# Side-chain swaps in a nanobody against a WYL domain-containing protein

The target was a WYL domain-containing protein from Enterobacterales.

Target sequence: MLGSPSKRLEDLSLVQRDRLAYIDFRLYFFGEIGRPDLIERFGVAPAGATRDLALYREIVPHNITFDGSNKIYRIGQAFSPLF

Starting nanobody, numbered sequentially along the chain: QVQLVESGGGLVQAGGSLRLSCAVSGRTSSIYSTGWFRQAPGKEREFVATIIWSRGATLYADSVKGRFTISRDTAKNMVFLQMNSLKIEDTALYYCAVLLRPPPGGTVPHSSYDYWGQGTQVTVSS

All structures and binding effects described here were computed, not measured.

## CDR2 and CDR3 near the target's Phe25 and Tyr28

In the Ile52→Ala variant, predicted recognition of the target was poorer than in the starting design. Ile52, in CDR2, had rested against Ala21 and Phe25 on a target helix, and with alanine there the complex could not be modelled reliably. Shortening a branched hydrocarbon to a methyl group probably removed support that this particular arrangement of loops needed. The swap was set aside.

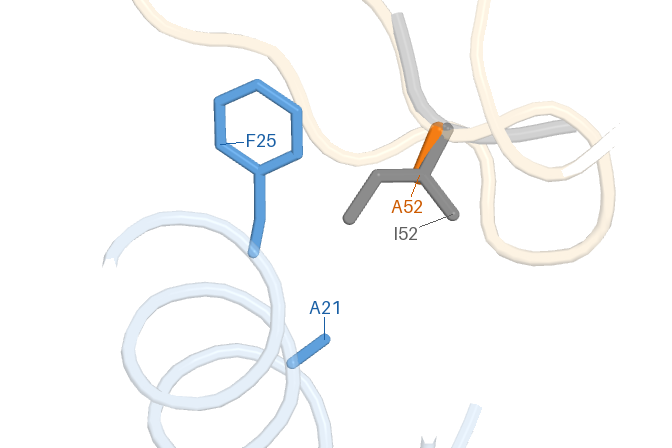
Ile52→Ala laid onto the earlier pose near Ala21 and Phe25, with the old side chain gray, the new one orange and target residues blue. In every panel, a dashed line is a polar contact in that particular model; only those that persist from model to model count as bonds in the text.

Against the target, the Pro109→Ser form was predicted to perform on a par with the starting design. The CDR3 proline had touched the target's Ile75, whereas serine found no lasting partner. The neighbouring Val108 gained contacts with the target's Tyr28 and Phe79, which may have offset the loss. Proline stayed.

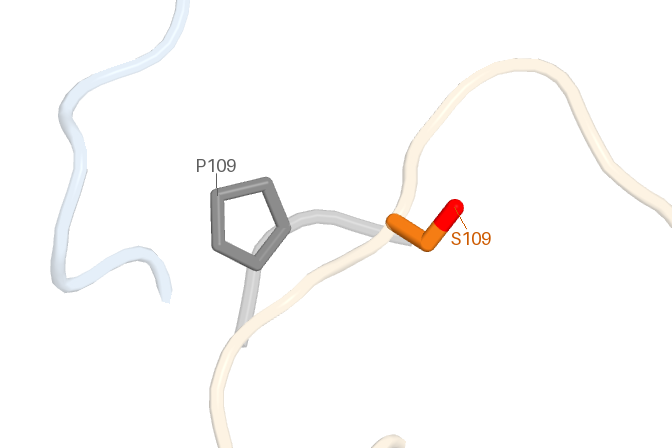
Pro109→Ser, with the old binder laid onto the new pose and no target residue near enough to draw.

With His110→Lys, modelled binding improved. Both residues lay against the target's Tyr28, but the lysine also made a backbone-to-backbone hydrogen bond with it. Since that bond did not involve the charged tip, the benefit may have come from how this stretch of CDR3 settled. The variant became the best design so far.

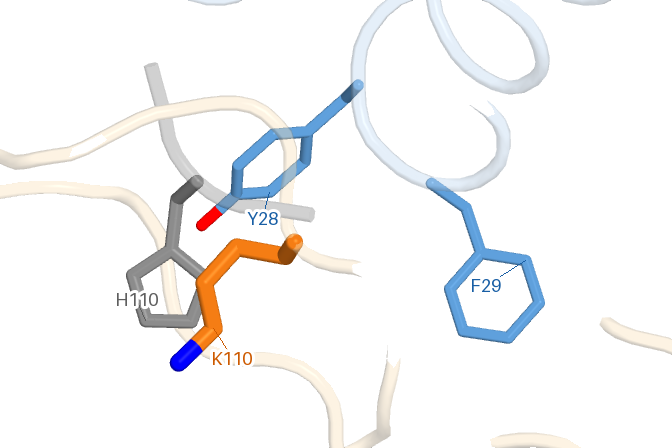
His110→Lys beside the target's Tyr28 and Phe29.

The next trial combined Thr50→Leu/Leu99→Ile/Tyr113→Phe, and predicted affinity worsened sharply. Thr50 in CDR2 had met the target's Phe25, while in CDR3, Leu99 had met Tyr28 and Phe29, and Tyr113 had met Phe29. The variant yielded no trustworthy model of the complex. Extra bulk, shifted branching or a lost hydroxyl could each have disturbed the fit against these rings, so no single swap could be blamed. None was kept.

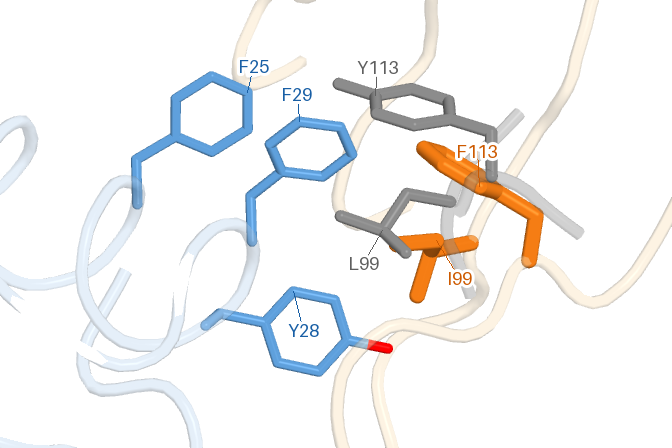
Leu99→Ile and Tyr113→Phe with the target's Phe25, Tyr28 and Phe29.

The Pro109→Tyr variant was predicted to bind about as well as the best design so far. Proline had by then been touching the target's Gly31 and Ile75. Tyrosine kept both contacts, leaned on Phe30 and hydrogen-bonded to its backbone, while the binder's Arg55 gained a hydrogen bond to the backbone of the target's Leu14. These additions brought no clear advantage, and proline was retained. With serine and tyrosine both tolerated, position 109 seemed undemanding.

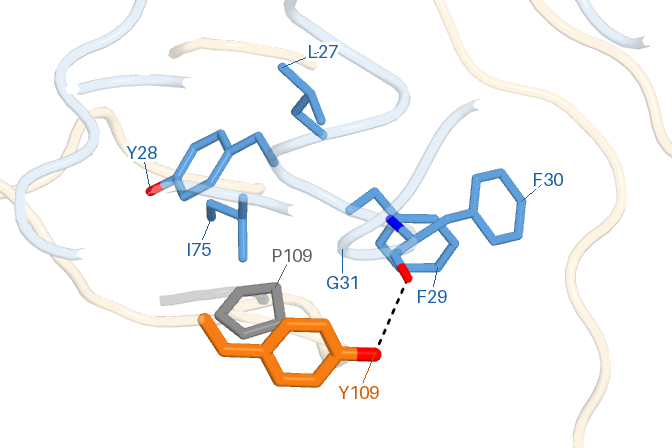
Pro109→Tyr among the target's Tyr28, Phe29, Phe30, Gly31 and Ile75.

## The CDR2 tip and its neighbours in CDR1 and CDR3

With Arg55→Phe applied, predicted binding was enhanced. This CDR2 arginine had touched the target's Arg17 and Phe83, placing one positive charge near another. Its salt bridge to the target's Asp18, seen in the starting design, was already absent. Phenylalanine kept both contacts and also lay against Leu14 and Asp18. A neutral ring plausibly relieved the repulsion while covering more surface, and the swap was carried forward.

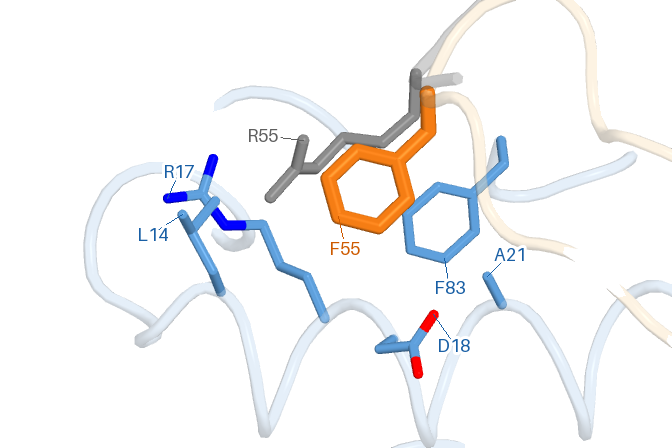
Arg55→Phe with the target's Leu14, Arg17, Asp18, Ala21 and Phe83.

In the Ile52→Ala/Arg101→His/Pro102→Arg variant, computed recognition of the target was improved over the best design so far, and the nanobody sat differently. Position 52 traded the target's Ala21 for Phe25. In CDR3, Arg101 had touched Pro81 and hydrogen-bonded to the backbone of Pro81 and Phe83, but histidine held no regular contact. Pro102 had rested on Tyr28 and Pro81, while its replacement only grazed Tyr28.

Elsewhere, the binder's Ser33, Phe47 and Thr50 gained contacts with the target's Phe25, Phe30 and Phe29, respectively. The binder's Tyr32 lost its hydrogen bonds to Asp24 and the Phe25 backbone, along with its contact with Phe83. Closer seating on the aromatic helix may have outweighed these losses. All three swaps were kept, with the credit belonging to the set. Ile52→Ala had been unfavorable alone in the earlier design, so its effect apparently depended on its surroundings.

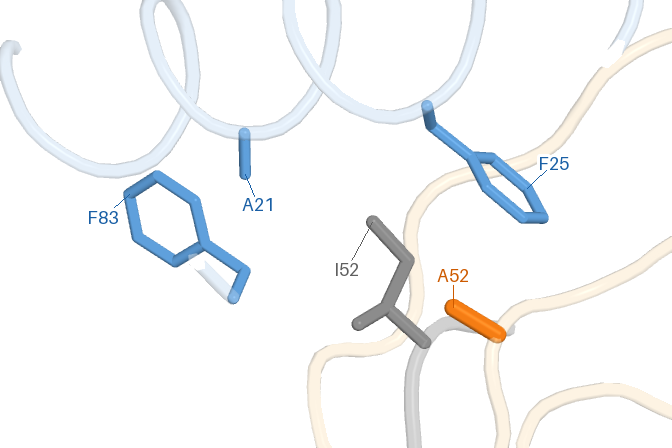
Ile52→Ala with the target's Ala21, Phe25 and Phe83.

Against the target, the Ser33→Gly form was predicted to perform far worse than the best design so far. This CDR1 serine had sat against the target's Phe25, and without it no dependable binding position emerged. Glycine removes the side chain and frees the backbone, either of which might have unsettled a close fit. Serine remained.

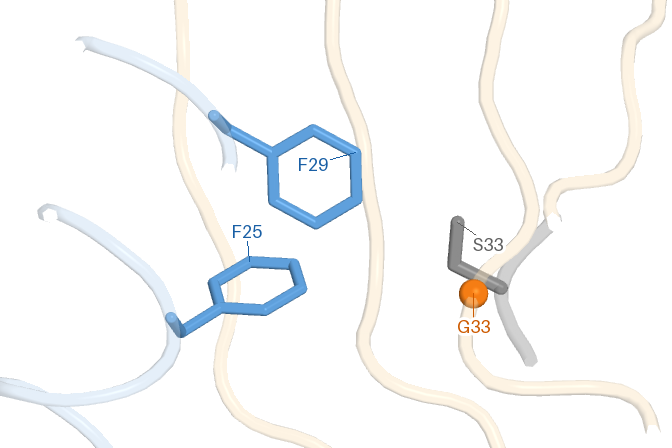
Ser33→Gly near the target's Phe25 and Phe29.

With Arg102→Met/Pro104→Tyr/Tyr113→Phe, all in CDR3, modelled binding suffered badly, and the set was dropped. Methionine brushed the target's Tyr28 as arginine had, Tyr104 only skimmed Ser80 where proline had rested on it, and Phe113 kept the contact with Phe29. The binder's Ser33 also reached Phe29. Such modest changes did not explain so large a decline, though losing the rigid proline may have altered the loop. Tyr113→Phe had now appeared in two unfavorable sets, but never alone.

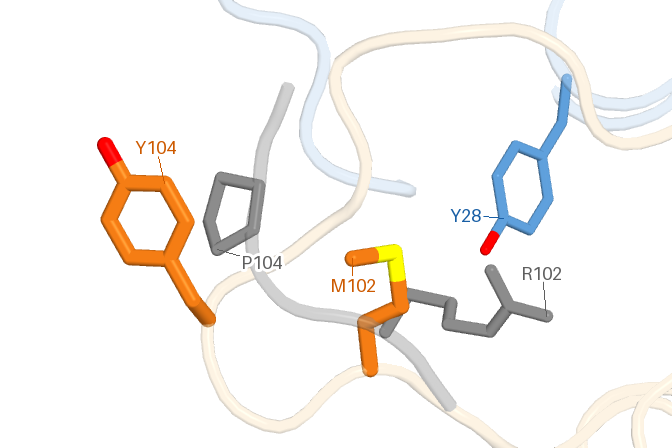
Pro104→Tyr and Arg102→Met near the target's Tyr28, with the old binder laid onto the new pose.

The following trial made Gly56→Thr, and predicted affinity improved. The CDR2 glycine had had no consistent partner, whereas threonine reached the target's Asp18. A small polar side chain suits an acidic neighbour, and the added contact or a less flexible loop could account for the gain. This became the best design so far.

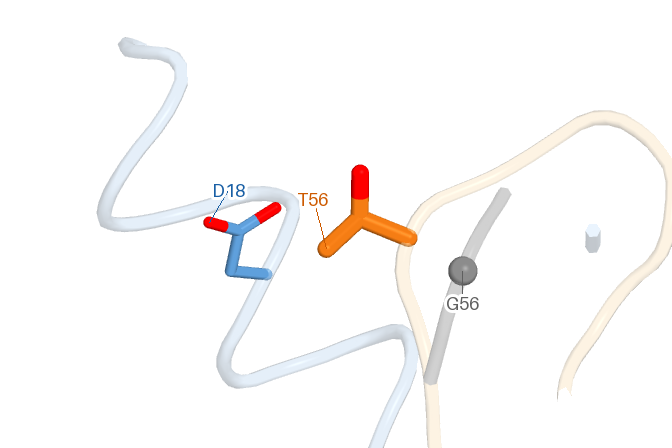
Gly56→Thr next to the target's Asp18.

The His101→Gln variant was predicted to bind about as well as the best design so far. Neither residue engaged the target persistently, suggesting that this CDR3 position had little direct role since the nanobody had shifted. Histidine stayed.

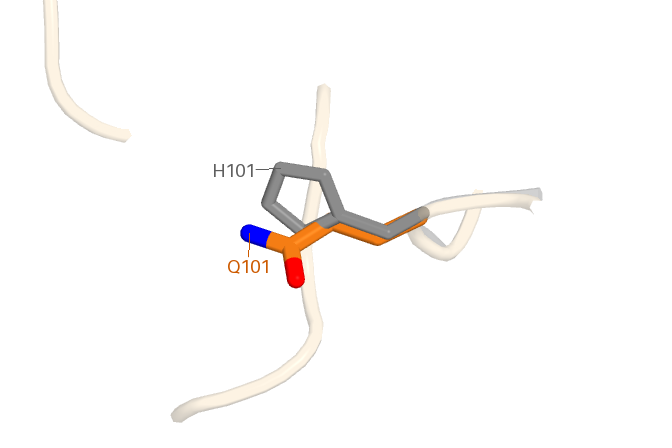
His101→Gln, with no target residue close enough to be drawn.

## Around the target's aromatic helix

With Leu59→Ser/Gly106→Ser/Thr107→Arg applied, predicted binding was greatly reduced. Leu59, in CDR2, had nestled among the target's Tyr22, Phe25, Arg26, Phe29 and Phe30. In CDR3, Gly106 had passed lightly by Tyr28, Ile75 and Gln77, and Thr107 had touched Ile75. The variant could not be placed on the target with any certainty and was discarded. A small polar residue in leucine's largely aromatic niche was a likely liability, but the CDR3 swaps could also have contributed.

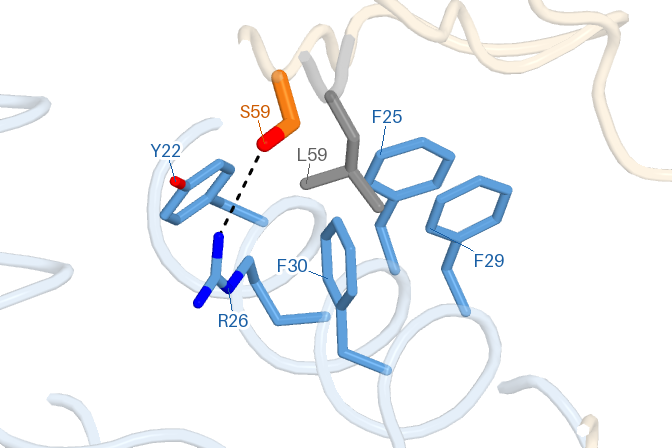
Leu59→Ser among the target's Tyr22, Phe25, Arg26, Phe29 and Phe30.

In the Ser33→Leu variant, computed recognition was far poorer than in the best design so far. Serine's contact with the target's Phe25 gave way to an unreliable model of the complex. Although leucine generally suits aromatic partners, there may have been no room for it. Together with the glycine result, this suggested that position 33 needed a side chain, but a small one, and serine was kept.

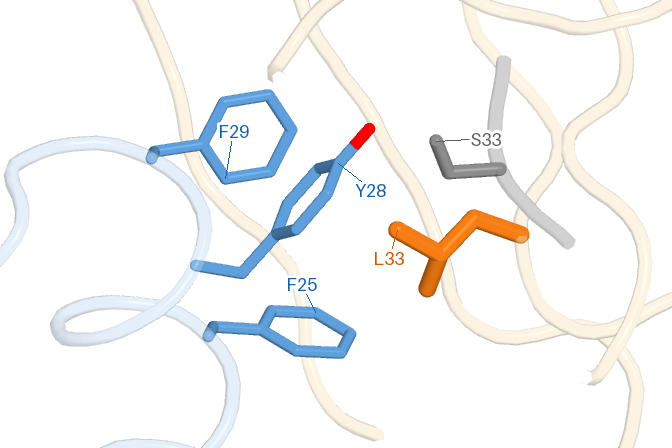
Ser33→Leu with the target's Phe25, Tyr28 and Phe29.

Against the target, the Tyr32→Phe form was predicted to perform much worse than the best design so far. The CDR1 tyrosine had lain against the target's Phe25, Tyr28, Phe29 and Pro81, and the variant produced no convincing complex. Only a hydroxyl was removed, and Tyr32 had already lost its hydrogen bonds to the target, so the contacts left this result unexplained. Tyrosine was retained.

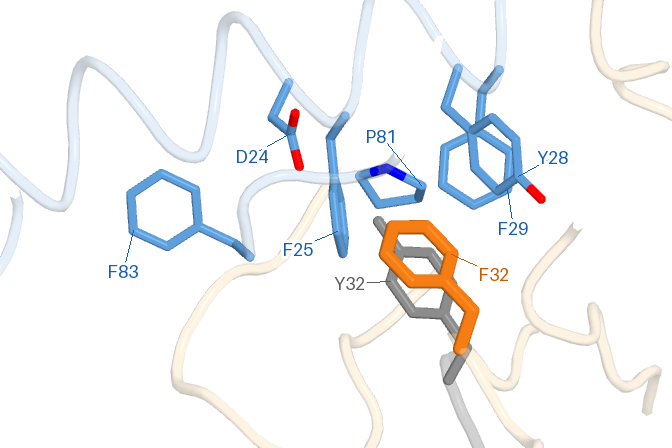
Tyr32→Phe with the target's Asp24, Phe25, Tyr28, Phe29, Pro81 and Phe83.

With Leu59→Met, modelled binding suffered heavily. Methionine still met the target's Phe25, Arg26, Phe29 and Phe30, but lost Tyr22. The binder's Leu100 gained a backbone hydrogen bond to the target's Tyr28, Arg102 settled against that same ring, and Lys65 no longer lay near the like-charged Arg26 of the target. None of this compensated, and leucine stayed. The niche seemed to require leucine's branched shape as well as its hydrophobicity.

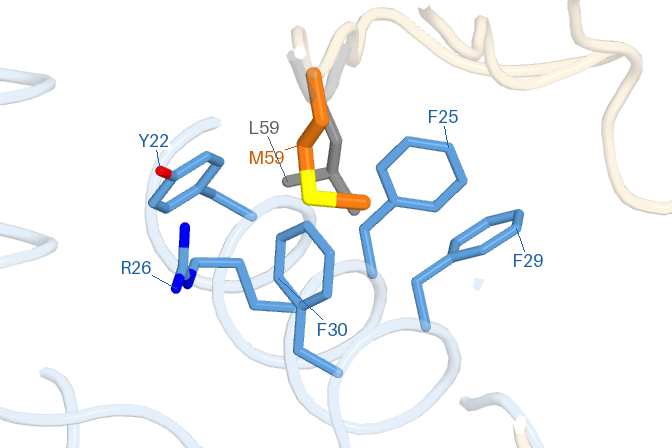
Leu59→Met among the target's Tyr22, Phe25, Arg26, Phe29 and Phe30.

Another trial made Leu59→Pro, and predicted affinity fell steeply. In place of leucine's fit among the target's aromatic rings and Arg26, there was no credible bound arrangement. Proline has less reach and constrains the backbone, so, like serine and methionine, it probably could not reproduce leucine's shape. It was not adopted.

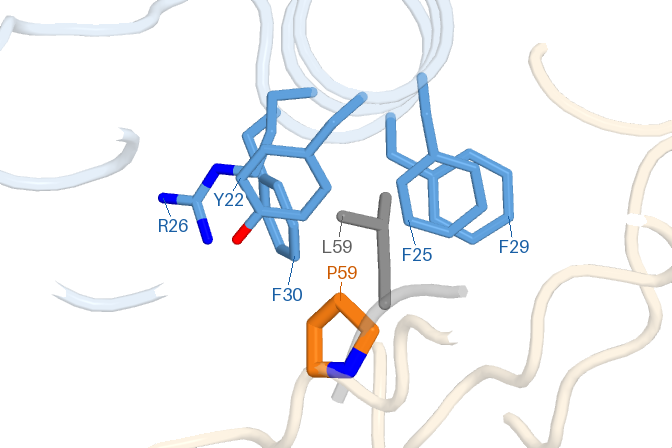
Leu59→Pro with the target's Tyr22, Phe25, Arg26, Phe29 and Phe30.

The Val108→Ile variant was predicted to bind about as well as the best design so far. Both branched side chains rested on the target's Tyr28, and the extra carbon found no new partner. Valine remained at this CDR3 position.

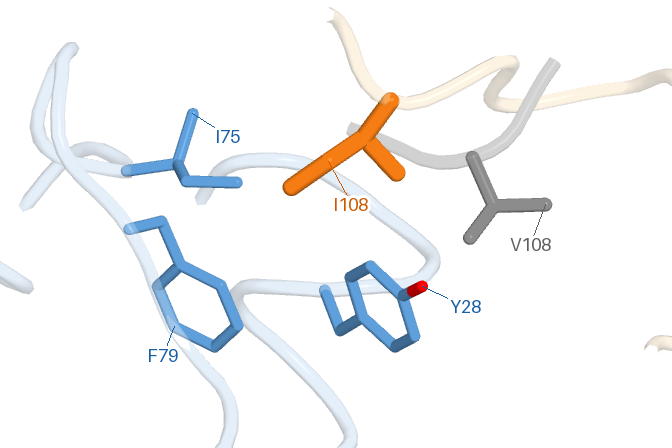
Val108→Ile near the target's Tyr28, Ile75 and Phe79, with the old binder laid onto the new pose.

## The interface as a whole

The best design overall carried Ile52→Ala/Arg55→Phe/Gly56→Thr/Arg101→His/Pro102→Arg/His110→Lys. It was predicted to bind far better than the starting nanobody, and its interface was modelled with confidence.

Its sequence: QVQLVESGGGLVQAGGSLRLSCAVSGRTSSIYSTGWFRQAPGKEREFVATIAWSFTATLYADSVKGRFTISRDTAKNMVFLQMNSLKIEDTALYYCAVLLHRPPGGTVPKSSYDYWGQGTQVTVSS

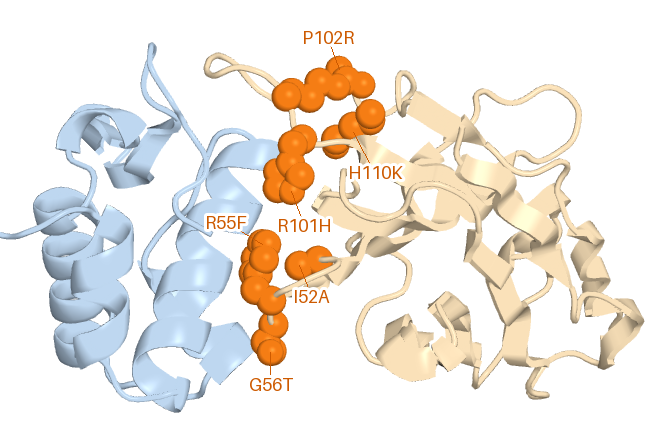
The whole final complex, with the target pale blue, the binder pale orange and side chains that differ from the start shown as orange spheres.

The predictions favored a binder that closely covered the target's helical Phe25, Tyr28, Phe29 and Phe30. At the core, they favored tyrosine at binder position 32, a small serine at 33 and leucine at 59. Phe47, Thr50, Leu99 and Tyr113 also met these rings, though none was tested alone.

In CDR2, the predictions favored a neutral aromatic at 55, which ended up against the target's Ala21, Phe25 and Phe83, and a small polar threonine at 56 beside Asp18. Alanine at 52 was favored only in company with His101 and Arg102. In CDR3, lysine was preferred to histidine at 110 and finally lay against the target's Phe30, while positions 101, 108 and 109 tolerated the single swaps tried. At the margins, the binder's Gly105 made a backbone hydrogen bond with the target's Phe79, and Lys65 formed a salt bridge with Glu40.

The predictions argued against a positive charge near the target's Arg17, against either removing or greatly enlarging the side chain at binder position 33, and against even conservative swaps at 32 and 59. Around this aromatic helix, they favored a precise fit over simply adding hydrophobic bulk.